# Shaping a minibinder for a bacterial adhesin

How can one small protein satisfy a surface that mixes oily side chains, positive charges and hydrogen-bonding groups? Covering the oily parts is favorable, but any polar group buried along the way needs a partner to replace the water it loses. That is the problem posed here by a bacterial adhesin, possibly a single domain of it, and a 68-residue helical binder. Every structure and binding outcome below comes from prediction, and none from experiment.

The target sequence: MSLSSGSGDSGSASGTEGQSGADSSVPGRVQSRINVTNDGLDHIGDRHLDSTVNASQFTISESDLTNLLQNPNTVSTPVTRTIQSGNSINYVREVDAGHVVGTDKFNNYQPTSAMTVITDKYGNLVTAFPGKLK

The starting binder: MTKKEKEAFERLADVNPEIYMIIDMYEAKGIDYSVFRRMSDEELKELFKGVSEEDFQELLRLIREFLQ

Predicted structure:
Amino acid sequence: MSLSSGSGDSGSASGTEGQSGADSSVPGRVQSRINVTNDGLDHIGDRHLDSTVNASQFTISESDLTNLLQNPNTVSTPVTRTIQSGNSINYVREVDAGHVVGTDKFNNYQPTSAMTVITDKYGNLVTAFPGKLK
Amino acid sequence: MTKKEKEAFERLADVNPEIYMIIDMYEAKGIDYSVFRRMSDEELKELFKGVSEEDFQELLRLIREFLQ
Repeated sequence: MSLSSGSGDSGSASGTEGQSGADSSVPGRVQSRINVTNDGLDHIGDRHLDSTVNASQFTISESDLTNLLQNPNTVSTPVTRTIQSGNSINYVREVDAGHVVGTDKFNNYQPTSAMTVITDKYGNLVTAFPGKLK
Repeated sequence: MTKKEKEAFERLADVNPEIYMIIDMYEAKGIDYSVFRRMSDEELKELFKGVSEEDFQELLRLIREFLQ
């Protein structure tokens, strides 16, 4: 259960949603919401918020990243592609945050305002990292 | 998956952002890279469709070399 409140309300940080999208190829939960899960944040913390790891690194705080991921601009960013992963489909957003969020390993570790955000078919956060795919 | 296999995949991910993304996603889900050994060439091509043909052939070689 994603929250003890048990609410499907879309106006909070809760991970529970009753909404569905109008397009069957992109579930409503994916396009209408990004649920910032503990598992997703833990992975990002281990891989993309730890400067000892050779990866694209966020230079904003975890708190600011959480707010950014739930921002209407982020959520409204159209899903640009899907990735089949075993028995699941994952959905990719390439987001322009409007400000520097981190460094892009694949652009000589230069600052970037872009981030890639990946969710599962329920809109649950899988991972995010600075930079965008070409 | 062996240490050698992990290092080989990581070297490819270091120079290919599409491979990097897929590897990052699998790590986030707790899925071991050995799952690639069970996938057909066609399934791998679809999963890694954003990767250049040259890099994909190297990736495929690594997957098949580490498992028959």

The target's strands supply Ile83, Ile118, Val126 and Phe129, along with Arg81 and Thr127. His43, Arg47 and His48 are helical, while Lys105, Phe106 and Leu133 lie in loops. The binder meets this surface mainly with its second helix. Each step mutates the best binder so far, called the parent, and is judged against it.

## V15Y + Y20R + A28D

In the binder's first helix, Val15 grazes the target's Phe106. In the second, Tyr20 lies against the target's His48, Ala55, Lys105, Phe106 and Phe129 and hydrogen-bonds to the Ser56 backbone, while Ala28 touches His43 and Val126. How do these mutations affect recognition of the target?

Predicted recognition suffers badly, and no reliable pose emerges. Arg20 may be repelled by the target's Lys105, and Asp28 may bury a charge against Val126, but their effects cannot be separated.

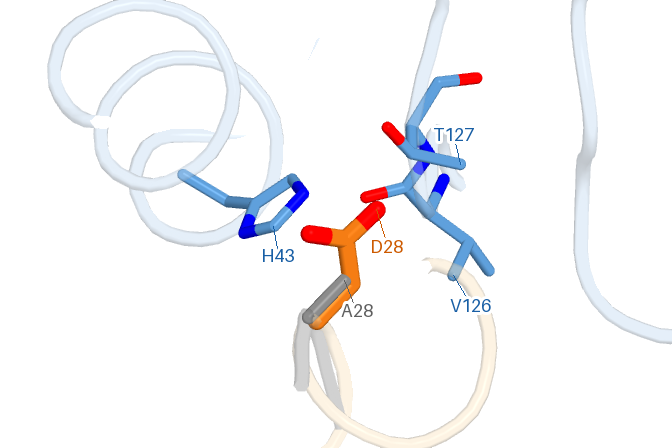
A28D, overlaid on the parent's pose, near His43, Val126 and Thr127, with the old side chain gray, the new one orange and target residues blue. In every panel, a dashed line is a polar contact in that particular model; the discussion ignores those that don't recur across predictions.

## V15L + P17A + K29F

The binder's Val15 brushes the target's Phe106, Pro17 rests on that same ring from the start of the second helix, and Lys29 leans on the target's Val126. Is the effect on affinity positive, negative or null?

Negative, by prediction. Leu15 finds no lasting partner, Ala17 touches the target's Phe106 and Leu133, and Phe29 meets Asn90 and Val126. Despite some other gains, the binder's Asp14 and Tyr20 stop packing against Lys105, and its Ile22 leaves Ile83. A small shift of the binder may cost more than the new contacts return.

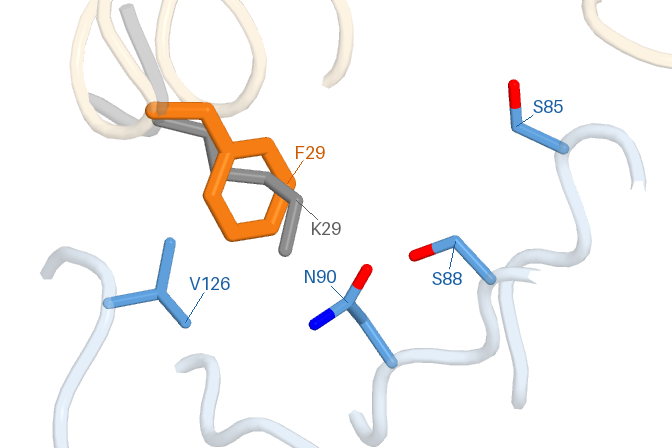
K29F beside the target's Ser85, Ser88, Asn90 and Val126.

## D24L + A28L + K49T

Midway along the second helix, Asp24 hydrogen-bonds to the target's His43, His48 and Thr127. Ala28 sits against His43 and Val126, and Lys49, in a binder loop, skims the target's Thr82. What is the expected binding outcome?

Probably greatly diminished binding, with no dependable model of the complex. Leucine cannot replace the aspartate's hydrogen bonds and may also be too bulky at position 28, though neither mutation is tested alone.

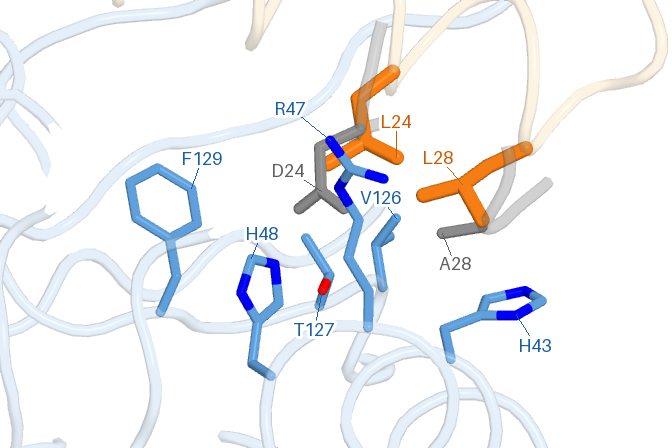
D24L and A28L among the target's His43, Arg47, His48, Val126 and Thr127.

## E18D

Glu18, early in the binder's second helix, forms a salt bridge with the target's Arg81. What does shortening it do to recognition?

Modelled recognition looks essentially the same. Asp18 keeps the bridge, and the binder's Tyr26 gains a hydrogen bond to the target's Ser85. The long, flexible arginine can presumably reach either acid. The parent stays.

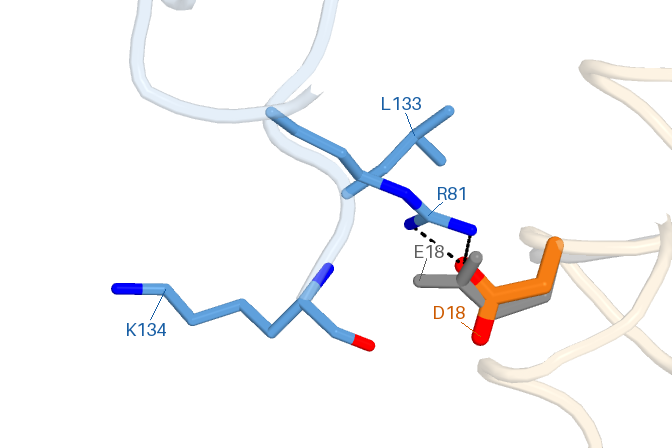
E18D with the target's Arg81, Leu133 and Lys134.

## V15M + M21R + K29R

Met21, on the second helix, nestles among the target's Ile83, Ile118, Phe129 and Leu133. The binder's Val15 lightly touches Phe106, and its Lys29 contacts Val126. Does affinity rise, fall or hold?

Predicted affinity falls steeply, and the binder cannot be placed with confidence. Arg21 is the likeliest cause, since it would bring a charge into an oily patch close to the target's Arg81, but the other mutations may contribute.

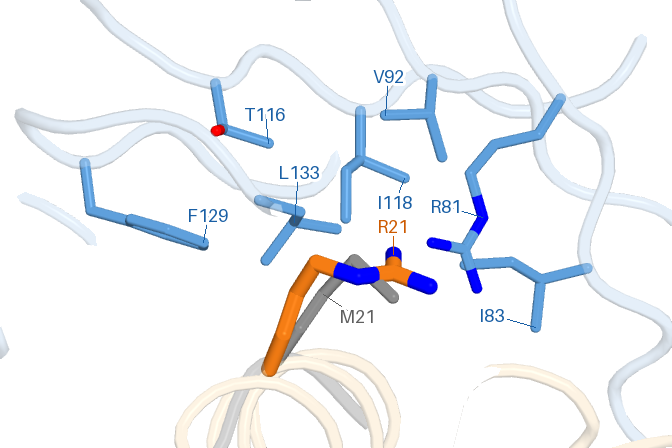
M21R, overlaid on the parent's pose, amid the target's Arg81, Ile83, Ile118, Phe129 and Leu133.

## D14Y + P17Y + A28S

Asp14, in the first helix, packs against the target's Lys105 and pairs with its charge. The binder's Pro17 rests on Phe106, and its Ala28 on His43 and Val126. What should we expect of binding?

It is probably much weaker, and no convincing pose appears. Losing the salt bridge while adding large rings close together could unsettle this end of the interface. The role of Ser28 is unknown.

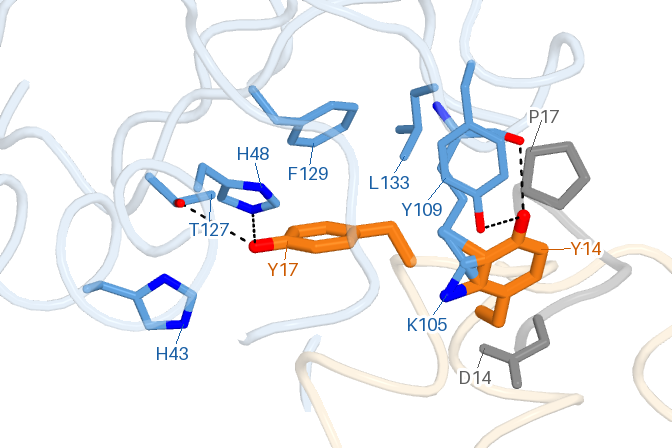
D14Y and P17Y shown with target residues including Lys105, Tyr109, Phe129 and Leu133.

## E18N

Here the binder's Glu18, partner of the target's Arg81, becomes a neutral amide. How is recognition affected?

It looks essentially unchanged in the prediction. Asn18 hydrogen-bonds to Arg81, the binder's Lys49 adds a backbone hydrogen bond with that arginine, and its Tyr26 bonds to Ser85. Together with E18D, this suggests that a polar partner is enough, charged or not. Glu18 is retained.

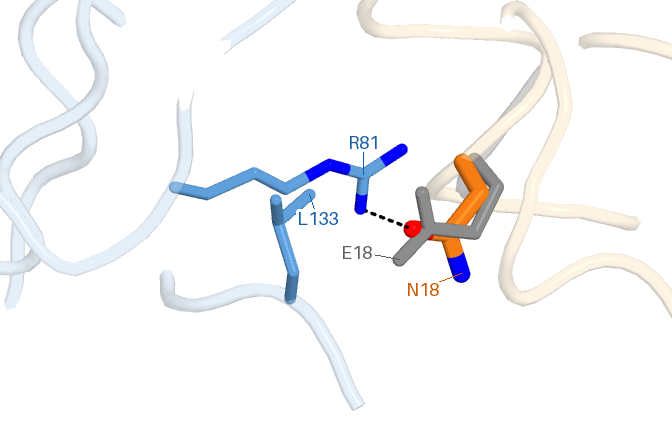
E18N next to the target's Arg81 and Leu133.

## D14I

The binder's Asp14 offers the target's Lys105 both packing and an opposite charge. Is the effect of isoleucine on affinity positive, negative or null?

The computed effect is negative. Ile14 still packs against the lysine but cannot form the salt bridge. Elsewhere, the binder's Asp24 gains a bridge to Arg47 and its Ile22 loses Ile83. The acid at position 14 seems to supply something that packing alone does not.

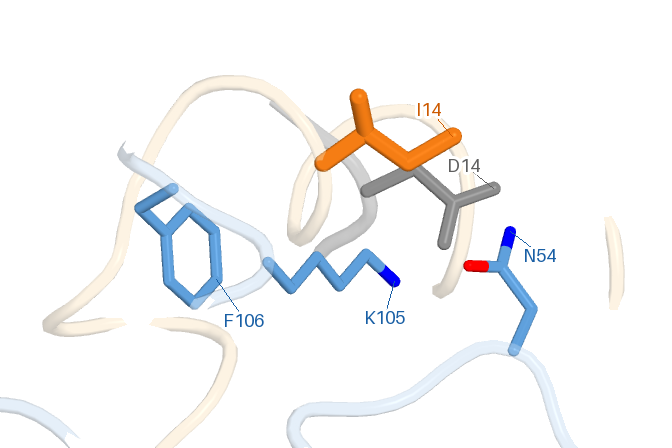
D14I near the target's Asn54, Lys105 and Phe106.

## D24E

The binder's Asp24 fits against the target's His43, His48 and Thr127, hydrogen-bonding to each. What binding outcome is expected from a longer acid?

Probably diminished binding. Glu24 keeps a hydrogen bond to His48 and forms a salt bridge with the target's Arg47, but gives up His43 and Thr127. The binder's Ile22 also slips off Ile83. The extra methylene likely carries the carboxylate past its original partners, so matching the charge is not sufficient.

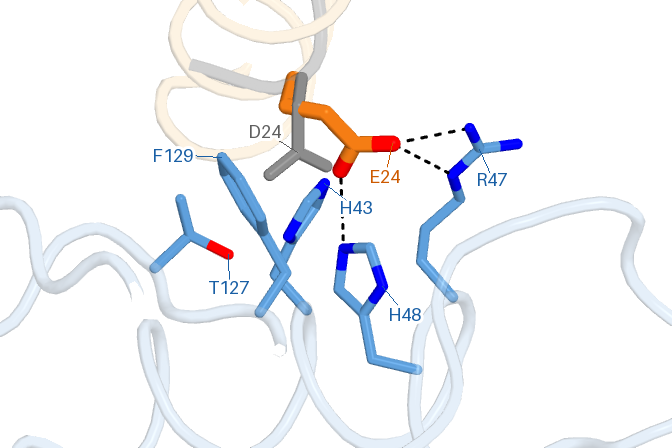
D24E with the target's His43, Arg47, His48, Thr127 and Phe129.

## P17I + Y20M + A28L

Along the second helix, Pro17 touches the target's Phe106, Tyr20 spans the surface from His48 to Lys105 and Phe106, and Ala28 meets His43 and Val126. How well is the target recognized with aliphatic replacements?

Far less well, according to the prediction, which offers no trustworthy pose. Met20 cannot reproduce the tyrosine's hydrogen bond to the target's Ser56, and Leu28 may crowd its neighbors. Neither explanation is isolated.

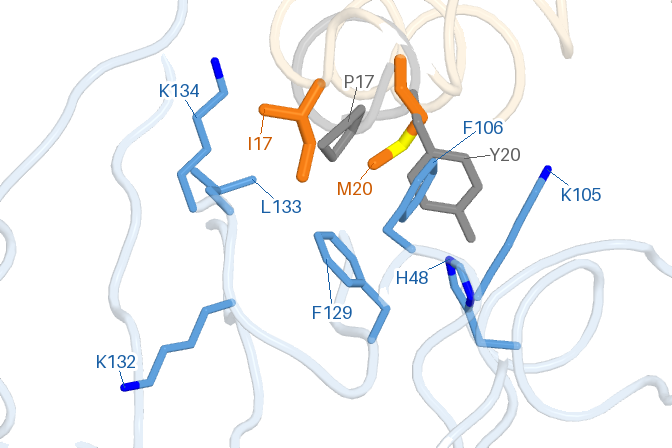
Y20M and P17I near the target's His48, Lys105, Phe106, Phe129 and Leu133.

## D24N

Asparagine has nearly the shape of the binder's Asp24, which bonds to the target's His43, His48 and Thr127, but lacks its charge. Which way does affinity move, if at all?

Predicted affinity drops. Asn24 hydrogen-bonds to Arg47 and His48 and has a backbone hydrogen bond with His43, but loses Thr127. Again the binder's Ile22 leaves Ile83. Since glutamate also abandons the threonine, this position appears to need both the length and the carboxylate of aspartate.

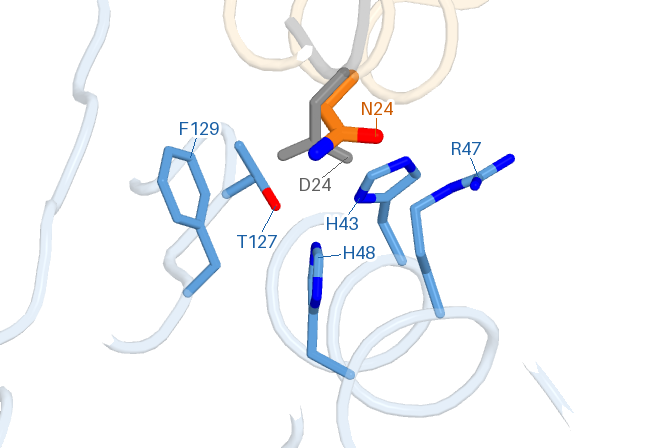
D24N facing the target's His43, Arg47, His48 and Thr127.

## P17A + Y20I + Y26Q

The binder's Pro17 and Tyr20 both contact the target's Phe106, with Tyr20 also reaching Lys105, Phe129 and the Ser56 backbone. Tyr26, farther along the helix, only grazes the target's Ser85. What is the likely result for binding?

Probably a large loss, with the binder's placement left uncertain. Ala17 allowed a pose in an earlier step, so suspicion leans toward the other mutations. Ile20, short and branched, offers nothing to the polar groups around it.

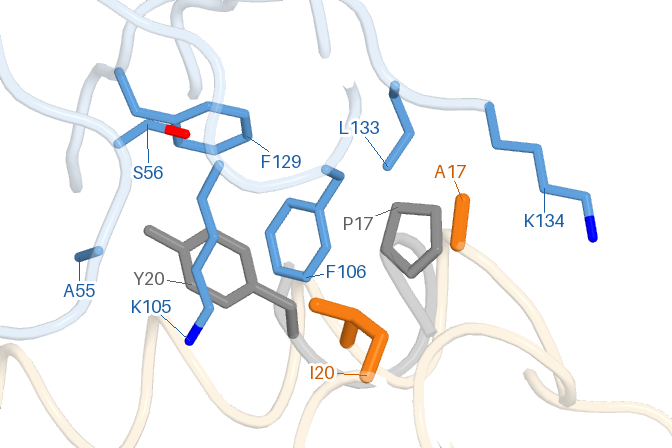
Y20I and P17A with the target's Ala55, Ser56, Lys105, Phe106 and Phe129.

## P17A + A28V + K29P

The binder's Pro17 lies on the target's Phe106. Late in the same helix, Ala28 and Lys29 both touch Val126, and Ala28 also meets His43. What happens to recognition?

Predicted recognition suffers severely, and no pose is credible. Proline lacks the backbone NH that a helix uses for hydrogen bonding, so Pro29 may distort this turn. Branched Val28 could add crowding.

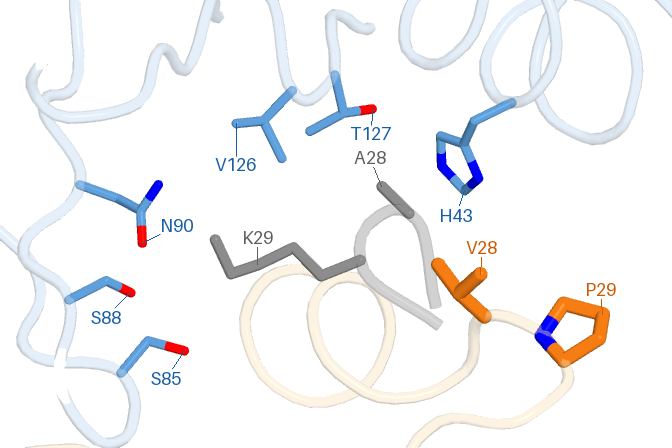
K29P and A28V, overlaid on the parent's pose, near the target's His43, Ser88, Asn90 and Val126.

## L47K

Leu47, in the binder's fourth helix, makes only glancing contact with the target's Ile83 and Gln84. Is the effect of lysine on affinity positive, negative or null?

Strongly negative in the model. Lys47 hydrogen-bonds to the Gln84 backbone. The binder's Asp24 gains a bridge to the target's Arg47 and its Tyr26 settles against Ser85, while packing between Ile22 and Ile83, and between Asp24 and His48, disappears. These changes hardly explain so large a drop. Perhaps the leucine supports the binder's own fold.

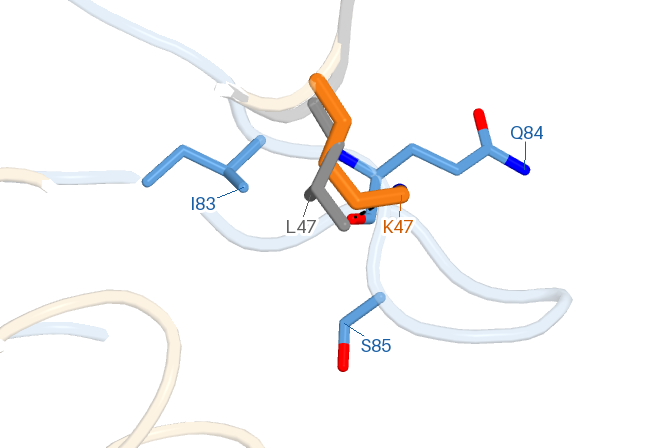
L47K beside the target's Ile83, Gln84 and Ser85.

## A13G + V15K + Y20E

Ala13 and Val15, in the first helix, just reach the target's Phe106. The binder's Tyr20 covers His48, Ala55, Lys105, Phe106 and Phe129 and bonds to the Ser56 backbone. What is the expected binding outcome?

Probably improved binding, and this variant becomes the parent. Glu20 forms salt bridges with the target's Arg47 and Lys105 while still packing against Lys105 and Phe106. Gly13 and Lys15 remain marginal contacts. The binder's Asp24 also engages Arg47 and trades packing on His43 for a backbone hydrogen bond.

An acid between positive charges plausibly outweighs the lost ring, and would fit the poor showing of variants with arginine, methionine or isoleucine here. Still, no step isolates position 20, so the gain belongs to the combination.

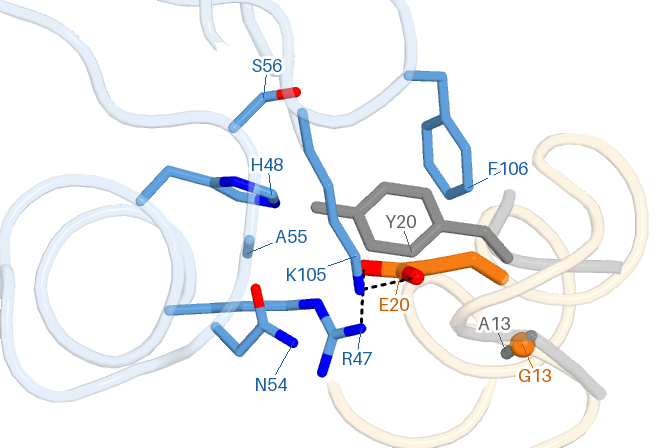
Y20E and A13G with the target's Arg47, His48, Ser56, Lys105 and Phe106.

## I23L

Ile23, in the new parent's second helix, makes faint contact with the target's Arg47. How does its isomer leucine affect recognition?

Predicted recognition improves, and the mutation is carried forward. Leu23 has no persistent target contact. The binder's Asp24 and Glu27 even lose their salt bridges to Arg47, and Asp24 loses its backbone hydrogen bond with His43. The contacts do not explain the gain, though leucine's greater liking for helices might.

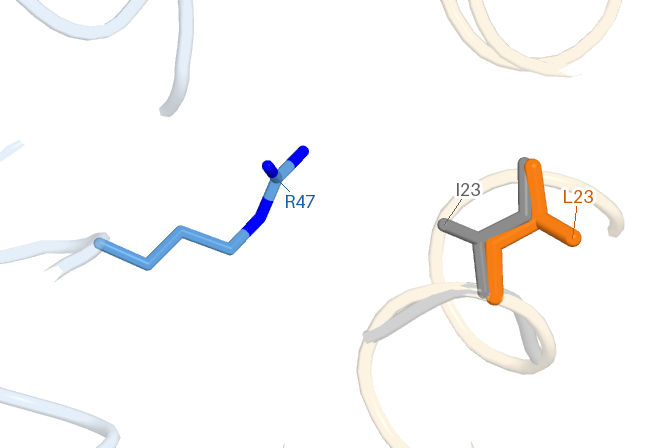
I23L near the target's Arg47.

## P17F

The binder's Pro17 rests on the target's Phe106 at the start of the second helix. Does an aromatic ring raise affinity, lower it or leave it alone?

The predicted effect is essentially null. Phe17 reaches the target's Phe106, Phe129, Lys132 and Leu133, and the binder's Asp24 regains packing on His43 and its bridge to Arg47. However, its Met21 loses Leu133 and its Tyr26 loses a hydrogen bond to Ser85. Gains and losses seem to cancel, and Pro17 stays.

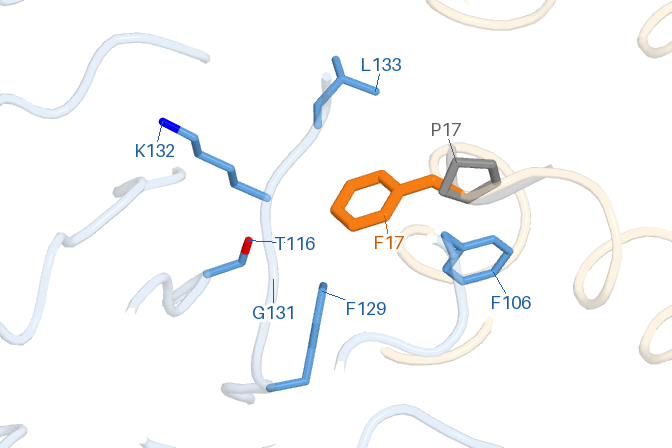
P17F among the target's Phe106, Phe129, Lys132 and Leu133.

## What this target wants

The best design carries A13G + V15K + Y20E + I23L. It is predicted to bind far better than the starting binder, with a confidently modelled interface.

Its sequence: MTKKEKEAFERLGDKNPEIEMILDMYEAKGIDYSVFRRMSDEELKELFKGVSEEDFQELLRLIREFLQ

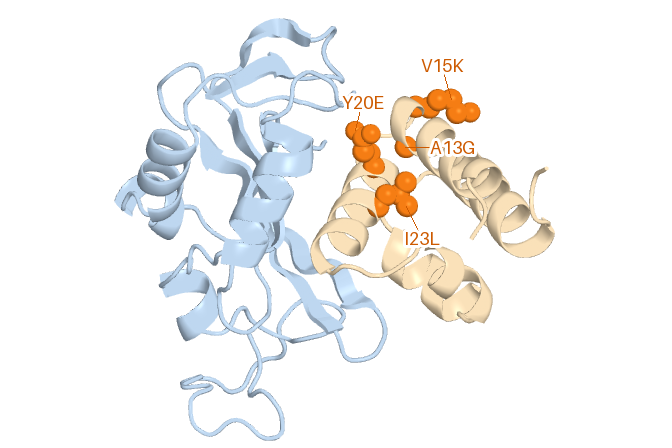
The whole final complex, with the target pale blue, the binder pale orange and side chains that differ from the start as orange spheres.

The predictions favor a helix that lays acids beside a hydrophobic patch. On the binder, aspartate at 24 suits the target's His43, His48 and Thr127 better than either close relative. Asp14 pairs with Lys105, and Glu20, though tested only in combination, bridges Lys105 and Arg47. Position 18 accepts an acid or asparagine opposite Arg81, and position 17 accepts proline or phenylalanine against Phe106.

The binder's Met21, Ile22 and Met25 cover the patch around the target's Ile83 and Ile118, and several poorer variants lose the Ile22 contact. Farther along, its Tyr26 hydrogen-bonds to Ser85 and its Lys29 to Ser88 and Asn90. Alanine is the cautious choice at 28, because every replacement, always made alongside other mutations, comes with a large predicted loss. Leucine is favored at binder positions 23 and 47 despite little direct contact.

The models argue against removing the acid at 14, altering Asp24 or putting lysine at 47. Less directly, they discourage arginine at 20 or 21 and proline at 29. Added contacts alone are a poor guide, since they often come at the expense of others.